Client: What is the target, and where does the binder sit?

Consultant: It is a RelE/ParE family toxin, or possibly one domain of it, from a type II toxin-antitoxin system in a Chloroflexota bacterium. The site spans an N-terminal strand, neighboring strand and loop residues, and a helical face.

Client: The target sequence is: MSSQDLTLPLRPFHEGAEFSLSFYERRGGASSIADFLAGLARKDRAVLAAHLERVAEHGPLYNPAKSTPLTSYDFLEFRGSGQQRVFWCYASGRRIVLLHGFTKKSSQTPRRELNRGERLRSELRSEIGE

The starting nanobody is: EVQLVESGGGLVQAGGSLRLSCAASGSISSINGMGWYRQAPGKQRVVVASISSRGNTRYSNSVKGRFTISRDNAKNTVYLQMNSLKPEDTAVYYCWLLDSSFLEYWGQGTQVTVSS

Predicted starting complex, target first:
């Protein structure tokens, strides 16, 4: 068997002029962000998709109001239409990795969603070393 | 609803070649990414190759140089040319597609068996 990595935890889905976008894929092929997108209403998904396309083309800071660092965490947050949020992080090679999405029910991000983001970020770090 | 149908799998001797095809049918908006995953018995499903809407390709290290992914957008079809096949390539190969609304679709899989 090759000593090279046969497992890629990243599901690449879009290439833009500045960044490529990937879903994080857990062991066994599950992806929290893919499941979130599949469960969104068509209009809400379209708004997020348009934002992600612009992120890939121009970078995540093209609209700083839609891309927020989370001070205590090693990941950031994109905003969708209204209450949708997506946790993400940078990876080497001009990659953006989408970790987890959820719909907020209040002005504060629920602790359980932050905990899930932390678990997924830690898993990614273990798989790809960053 | 979108359906993905894989074809081209089978039994082949080591060193041989196979070409997998996956055609997408149904009500499809624009296609974003397409790719191939595989799952060997008792192992997790892993990416083999992917191709973006811009035509940029990525390969797992174990298949780089031996496998080639391509797509025919007029037919909504993705291909995997597999050369220099090895017994460790034995797996069920799944087609994967992401549409422009970021919905993903999976095929039911096609068996590839490489004998020594």
């Amino acid at each position: 068997m090759s000593s090279q990595d046969l497992t890629l935890p990243l599901r690449p889905f879009h290439e833009g002029a500045e960044f490529s976008l990937s879903f994080y894929e857990r062991r066994g092929g599950a992806s929290s962000i893919a499941d979130f997108l599949a469960g969104l209403a068509r209009k809400d998904r379209a708004v997020l998709a348009a934002h992600l396309e612009r992120v890939a083309e121009h970078g995540p800071l093209y609209n700083p109001a839609k891309s927020t660092p989370l001070t205590s965490y090693d990941f950031l947050e994109f905003r969708g239409s209204g209450q949708q949020r997506v946790f993400w992080c940078y990876a080497s090679g001009r990659r953006i990795v989408l970790l987890h999405g959820f719909t907020k029910k209040s002005s504060q991000t629920p602790r359980r969603e932050l905990n899930r983001g932390e678990r997924l970020r830690s898993e990614l770090r273990s798989e790809i070393g960053e | 609803e979108v359906q993905l149908v894989e074809s081209g799998g089978g039994l082949v001797q080591a060193g041989g070649s196979l070409r997998l095809s996956c055609a997408a049918s149904g009500s499809i908006s624009s296609i974003n990414g397409m790719g191939w995953y595989r799952q060997a018995p008792g192992k997790q499903r892993v990416v083999v190759a992917s191709i973006s809407s811009r035509g940029n390709t990525r390969y797992s290290n174990s298949v780089k140089g031996r496998f080639t992914i391509s797509r025919d957008n007029a037919k909504n079809t993705v291909y995997l040319q597999m050369n220099s096949l090895k017994p460790e390539d034995t797996a069920v190969y799944y087609c994967w597609l992401l549409d422009s609304s970021f919905l993903e679709y999976w095929g039911q899989g096609t068996q590839v068996t490489v004998s020594s």

How should I read your answers?

Consultant: Every structure and outcome here is predicted, and none is measured. Numbering runs sequentially along each chain, with no antibody scheme. Each variant is made from, and compared with, the best design so far, called the working design.

Client: What does R58M do in the binder's CDR2?

Consultant: R58 rests against target P12. With methionine, the modelled interaction gets weaker. No reliable pose emerges, so the cause is unclear, and arginine stays.

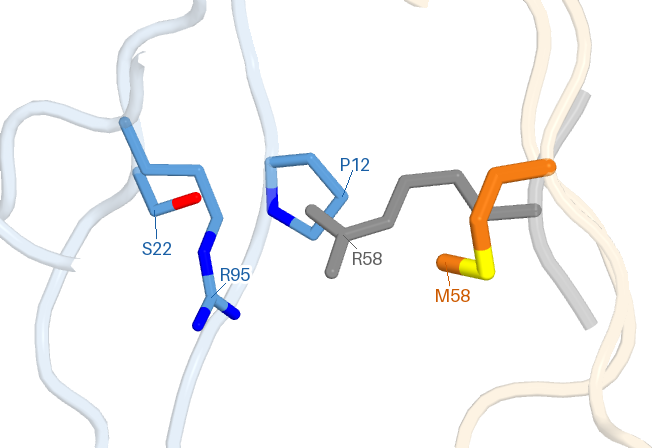
R58M with target P12, S22 and R95, showing the old side chain in gray, the new in orange and target residues in blue. In every panel, a dashed line is a polar contact in that particular model; the discussion ignores those that don't recur across predictions.

Client: And S53N/F102I?

Consultant: S53 in CDR2 has no stable contact, while F102 in CDR3 lies against target F13, L37, A49 and L52. The modelled interface improves, and this becomes the working design. N53 meets target H14 and E15 and hydrogen-bonds to the E15 backbone, while I102 trades L52 for R45. Other contacts shift too, including loss of the bond from binder Y37 to target R11. The added CDR2 contacts may explain the gain, but neither substitution is tested alone.

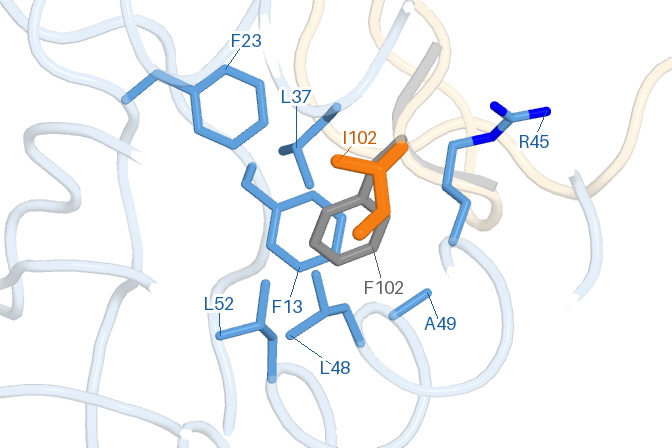
F102I with target F13, F23, L37, R45, L48, A49 and L52.

Client: What about N56T?

Consultant: N56 in CDR2 leans on target E15 and hydrogen-bonds to it. The variant is a better predicted binder and is carried forward. T56 keeps only the hydrogen bond, so the contacts don't explain the gain. Perhaps the less flexible threonine presents its donor more steadily.

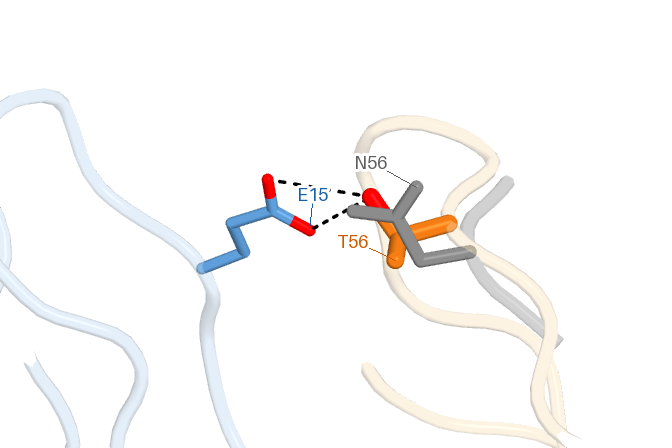
N56T with target E15.

Client: How does G33A fare?

Consultant: G33 in CDR1 forms a backbone-to-backbone hydrogen bond with target F13. The modelled interface deteriorates sharply, so glycine stays. A33 only grazes target P12, the backbone bond disappears, and binder N53 no longer nestles against H14 and E15. Even a methyl group probably prevents this close approach to the strand.

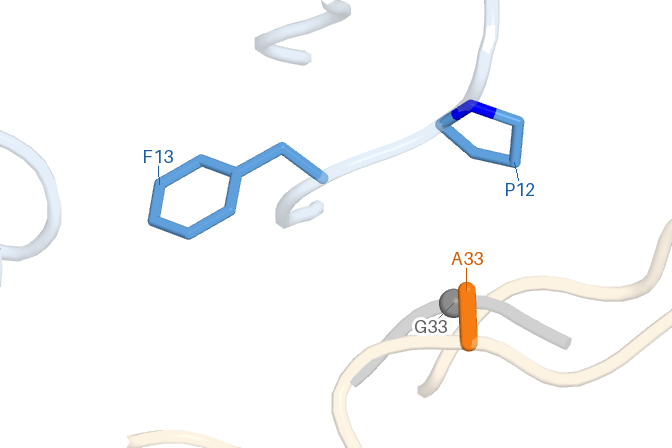
G33A with target P12 and F13.

Client: What happens with N32F/E104K?

Consultant: N32 in CDR1 touches target F13 and hydrogen-bonds to its backbone and to H14. E104 in CDR3 forms a salt bridge with target R11. The pair is computed to be highly unfavorable and is dropped. There is no dependable pose to inspect. Phenylalanine cannot make those side-chain hydrogen bonds, and lysine would face a like charge, so either or both could be responsible.

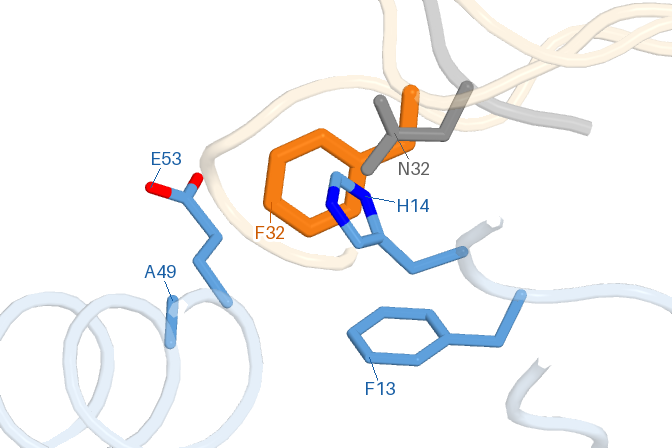
N32F with target F13, H14, A49 and E53.

Client: And S100M in CDR3?

Consultant: S100 just brushes target A49 and E53. The substitution is predicted to be harmful, and serine remains. M100 brushes the same residues, so the contacts offer no clear reason, though the longer, greasier side chain seems to find nothing to fill.

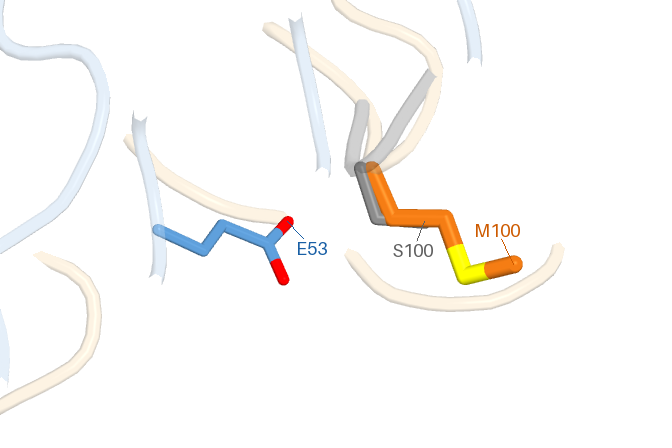
S100M with target E53.

Client: What about W96Y/L98F, also in CDR3?

Consultant: W96 covers target R11 and P12, and L98 sits against target F13 and F23. This variant is a poorer predicted binder and is set aside. Y96 loses P12, while F98 adds R11. New contacts appear with target L6, L8 and A17, but binder N32 loses its hold on F13 and binder S50 leaves P12. The nanobody may be shifting off the strand, though neither substitution can be singled out.

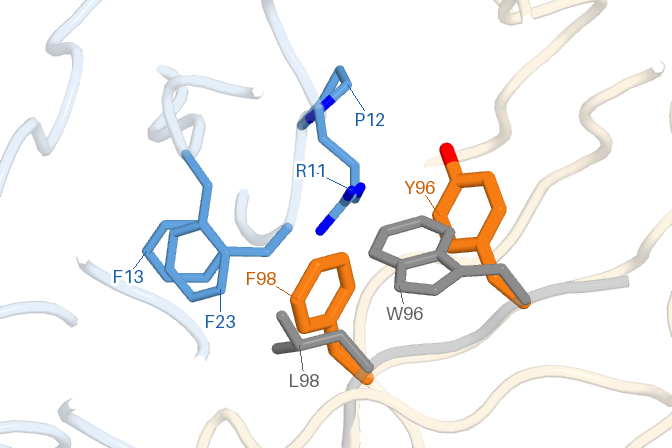
W96Y/L98F with target R11, P12, F13 and F23.

Client: What does R58F do?

Consultant: In the working design, R58 lies against target L8, close to the like charge of target R95. Phenylalanine is predicted to be harmless, but with no clear gain, arginine stays. F58 contacts target L8 and P9, so a broad ring can apparently stand in for arginine here.

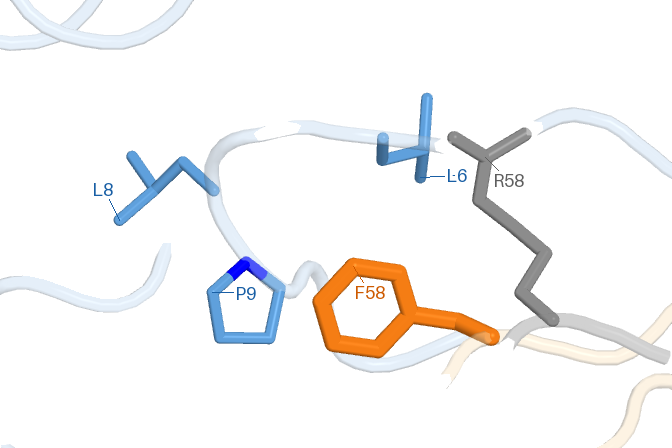
R58F with target L6, L8 and P9.

Client: And S50V?

Consultant: S50 in CDR2 sits against target P12. The modelled interaction gets much weaker, and serine is retained. V50 still touches P12, so the contacts alone don't explain it. The spot may be too tight for anything larger than serine.

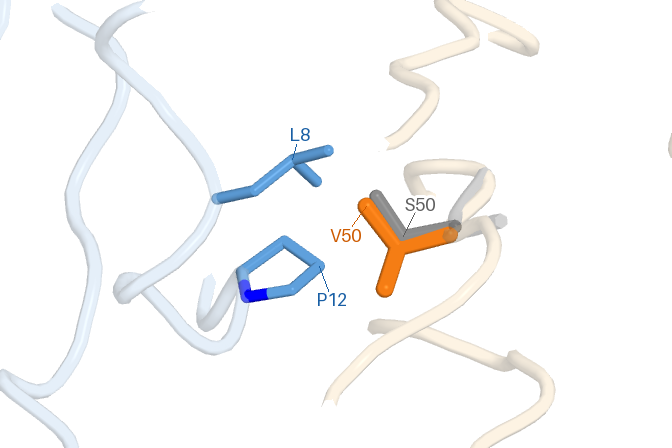
S50V with target L8 and P12.

Client: How about N53T/R54S in CDR2?

Consultant: Both existing residues touch target E15 and hydrogen-bond to its backbone. N53 also meets H14, while R54 meets G16 and forms a salt bridge with target E57. The modelled interface deteriorates greatly, so the pair is rejected. Neither replacement keeps a stable contact, and binder S52 no longer rests against E15. The loop appears to lose its anchoring, with each substitution's share unknown.

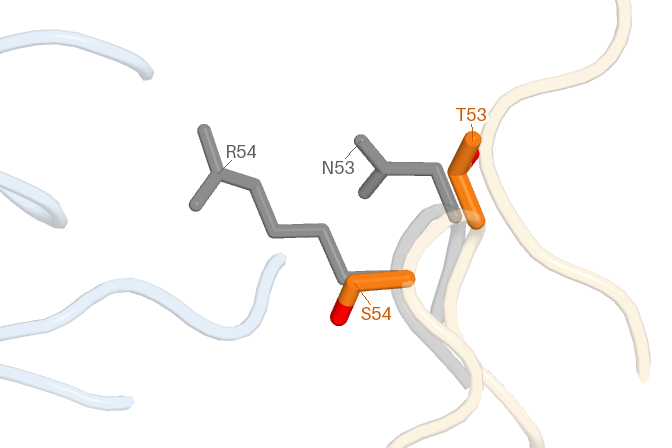
N53T/R54S, with the old binder laid onto the new pose and no target residue near enough to draw.

Client: What does S30R do?

Consultant: S30 in CDR1 makes no lasting contact with the target. Arginine is predicted to be helpful and joins the working design. R30 forms a salt bridge with target E53, so its length and positive charge probably let an idle position reach the acidic side of the helix.

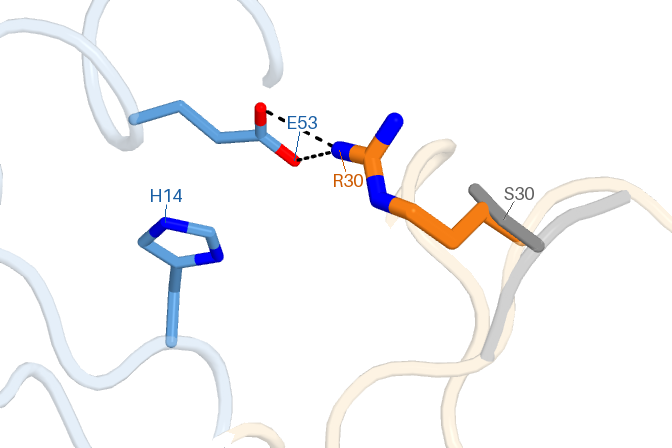
S30R with target H14 and E53.

Client: And I102L?

Consultant: I102 contacts target F13, L37, R45 and A49. The modelled interaction gets stronger, and leucine is kept. L102 holds those contacts and adds F23, L48 and L52, while binder E104 also reaches F23. Leucine branches farther from the backbone than isoleucine, which likely lets it fill this mostly hydrophobic pocket between strands and helices more fully.

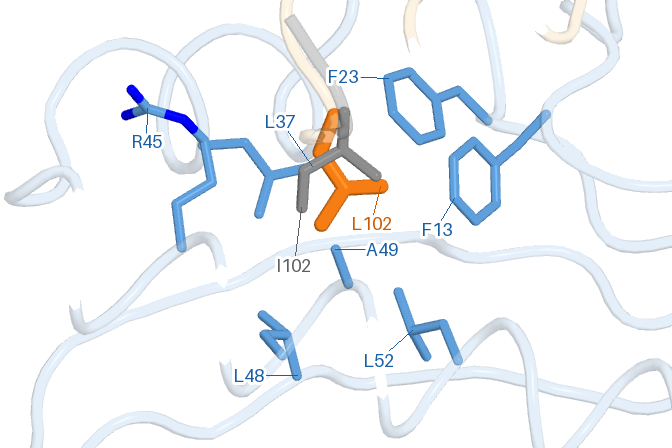
I102L with target F13, F23, L37, R45, L48, A49 and L52.

Client: What about R58V?

Consultant: R58 now rests on target L6. Valine gives a far poorer predicted binder and is discarded. V58 has no consistent contact. Binder N32 moves from target F13 toward H14, binder G33 bonds to the F13 backbone, and binder N53 loses some contact with E15. Valine may be too short to reach the target's N-terminal segment.

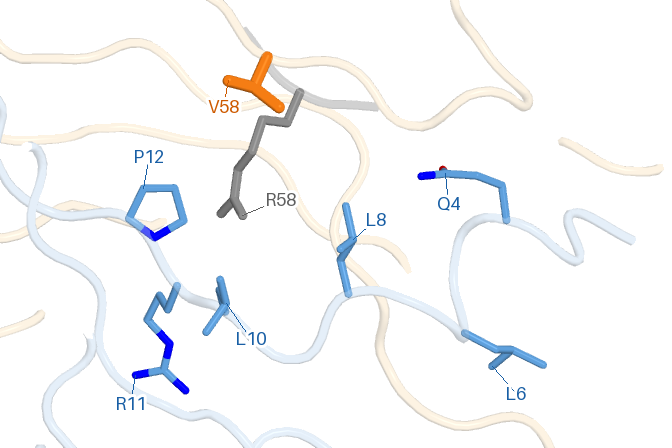
R58V with target Q4, L6, L8, L10, R11 and P12.

Client: How does S50D/R54P fare?

Consultant: S50 touches target P12, and R54 engages target E15, G16 and E57. The combination is predicted to be very harmful and is not kept. D50 still touches P12, but P54 merely rests on E15, without the hydrogen bond or salt bridge. Binder N53 loses its contacts, although binder S52 gains one with E15. Proline could distort the loop, and aspartate could crowd P12 or bury a charge, but the effects can't be separated.

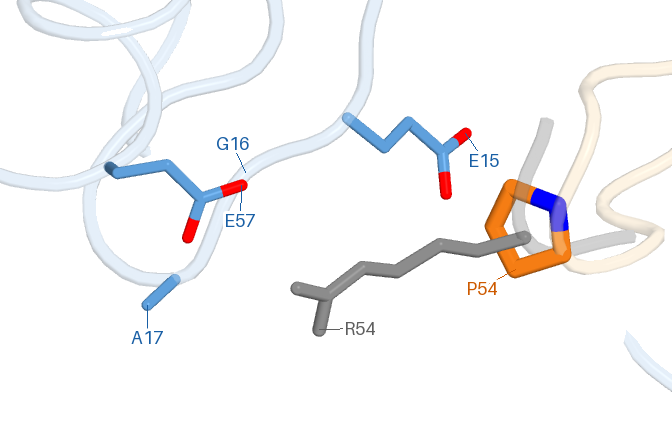
R54P with target E15, G16, A17 and E57.

Client: And R58G?

Consultant: R58 again starts against target L6. Glycine is computed to be strongly unfavorable, so arginine remains. G58 scarcely reaches target Q4 and L6. Binder N32 and G33 rearrange as they do with valine, and binder S50 loses P12, although binder V47 picks up L6. Bulk seems to matter here, yet the methionine result suggests that length alone is insufficient. Arginine and phenylalanine share a flat end group, which may be what suits this surface.

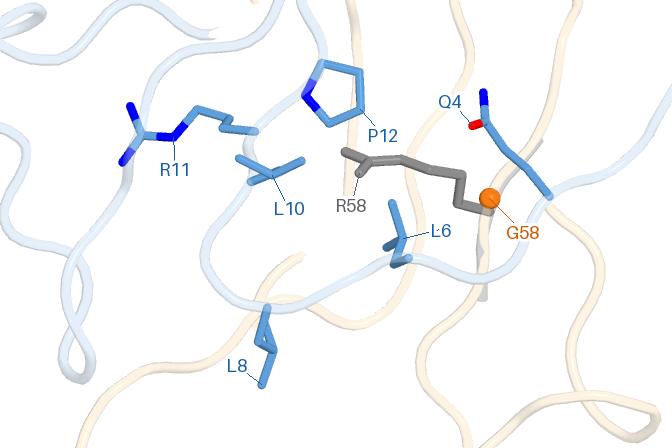
R58G with target Q4, L6, L8, L10, R11 and P12.

Client: Which design comes out best overall?

Consultant: The one carrying S30R/S53N/N56T/F102L. It is a far better predicted binder than the start, with a confidently modelled interface. Its sequence is: EVQLVESGGGLVQAGGSLRLSCAASGSISRINGMGWYRQAPGKQRVVVASISNRGTTRYSNSVKGRFTISRDNAKNTVYLQMNSLKPEDTAVYYCWLLDSSLLEYWGQGTQVTVSS

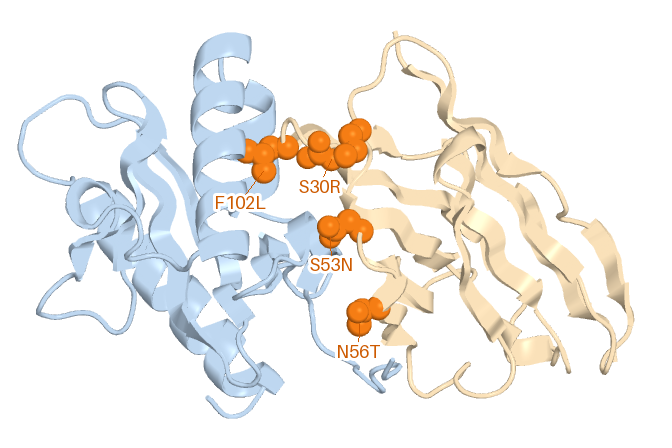
The final complex, with the target in pale blue, the binder in pale orange and side chains that differ from the start as orange spheres.

Client: So what does this target want from a binder?

Consultant: The predictions favor a close fit along the target strand from R11 to E15. That means small residues at binder G33 and S50, with hydrogen-bonding side chains at binder N32, S52, N53 and T56. They also favor a hydrophobic side chain at binder position 102, leucine over isoleucine, in the pocket lined by target F13, F23, L37, L48 and L52. Binder W96 and L98 cover the adjoining strand surface.

Around that core, the favored design pairs opposite charges: binder R30 with target E53, binder R54 with target E57, and binder E104 with target R11. Only the first is tested by a single substitution. Binder position 58 does best with a large, flat-ended side chain, either arginine or phenylalanine.

The predictions argue against enlarging binder positions 33 or 50, placing methionine at 58 or 100, and shrinking 58 to valine or glycine. They also disfavor W96Y/L98F and the paired substitutions that remove the hydrogen bonds and salt bridges of binder N32, N53, R54 and E104.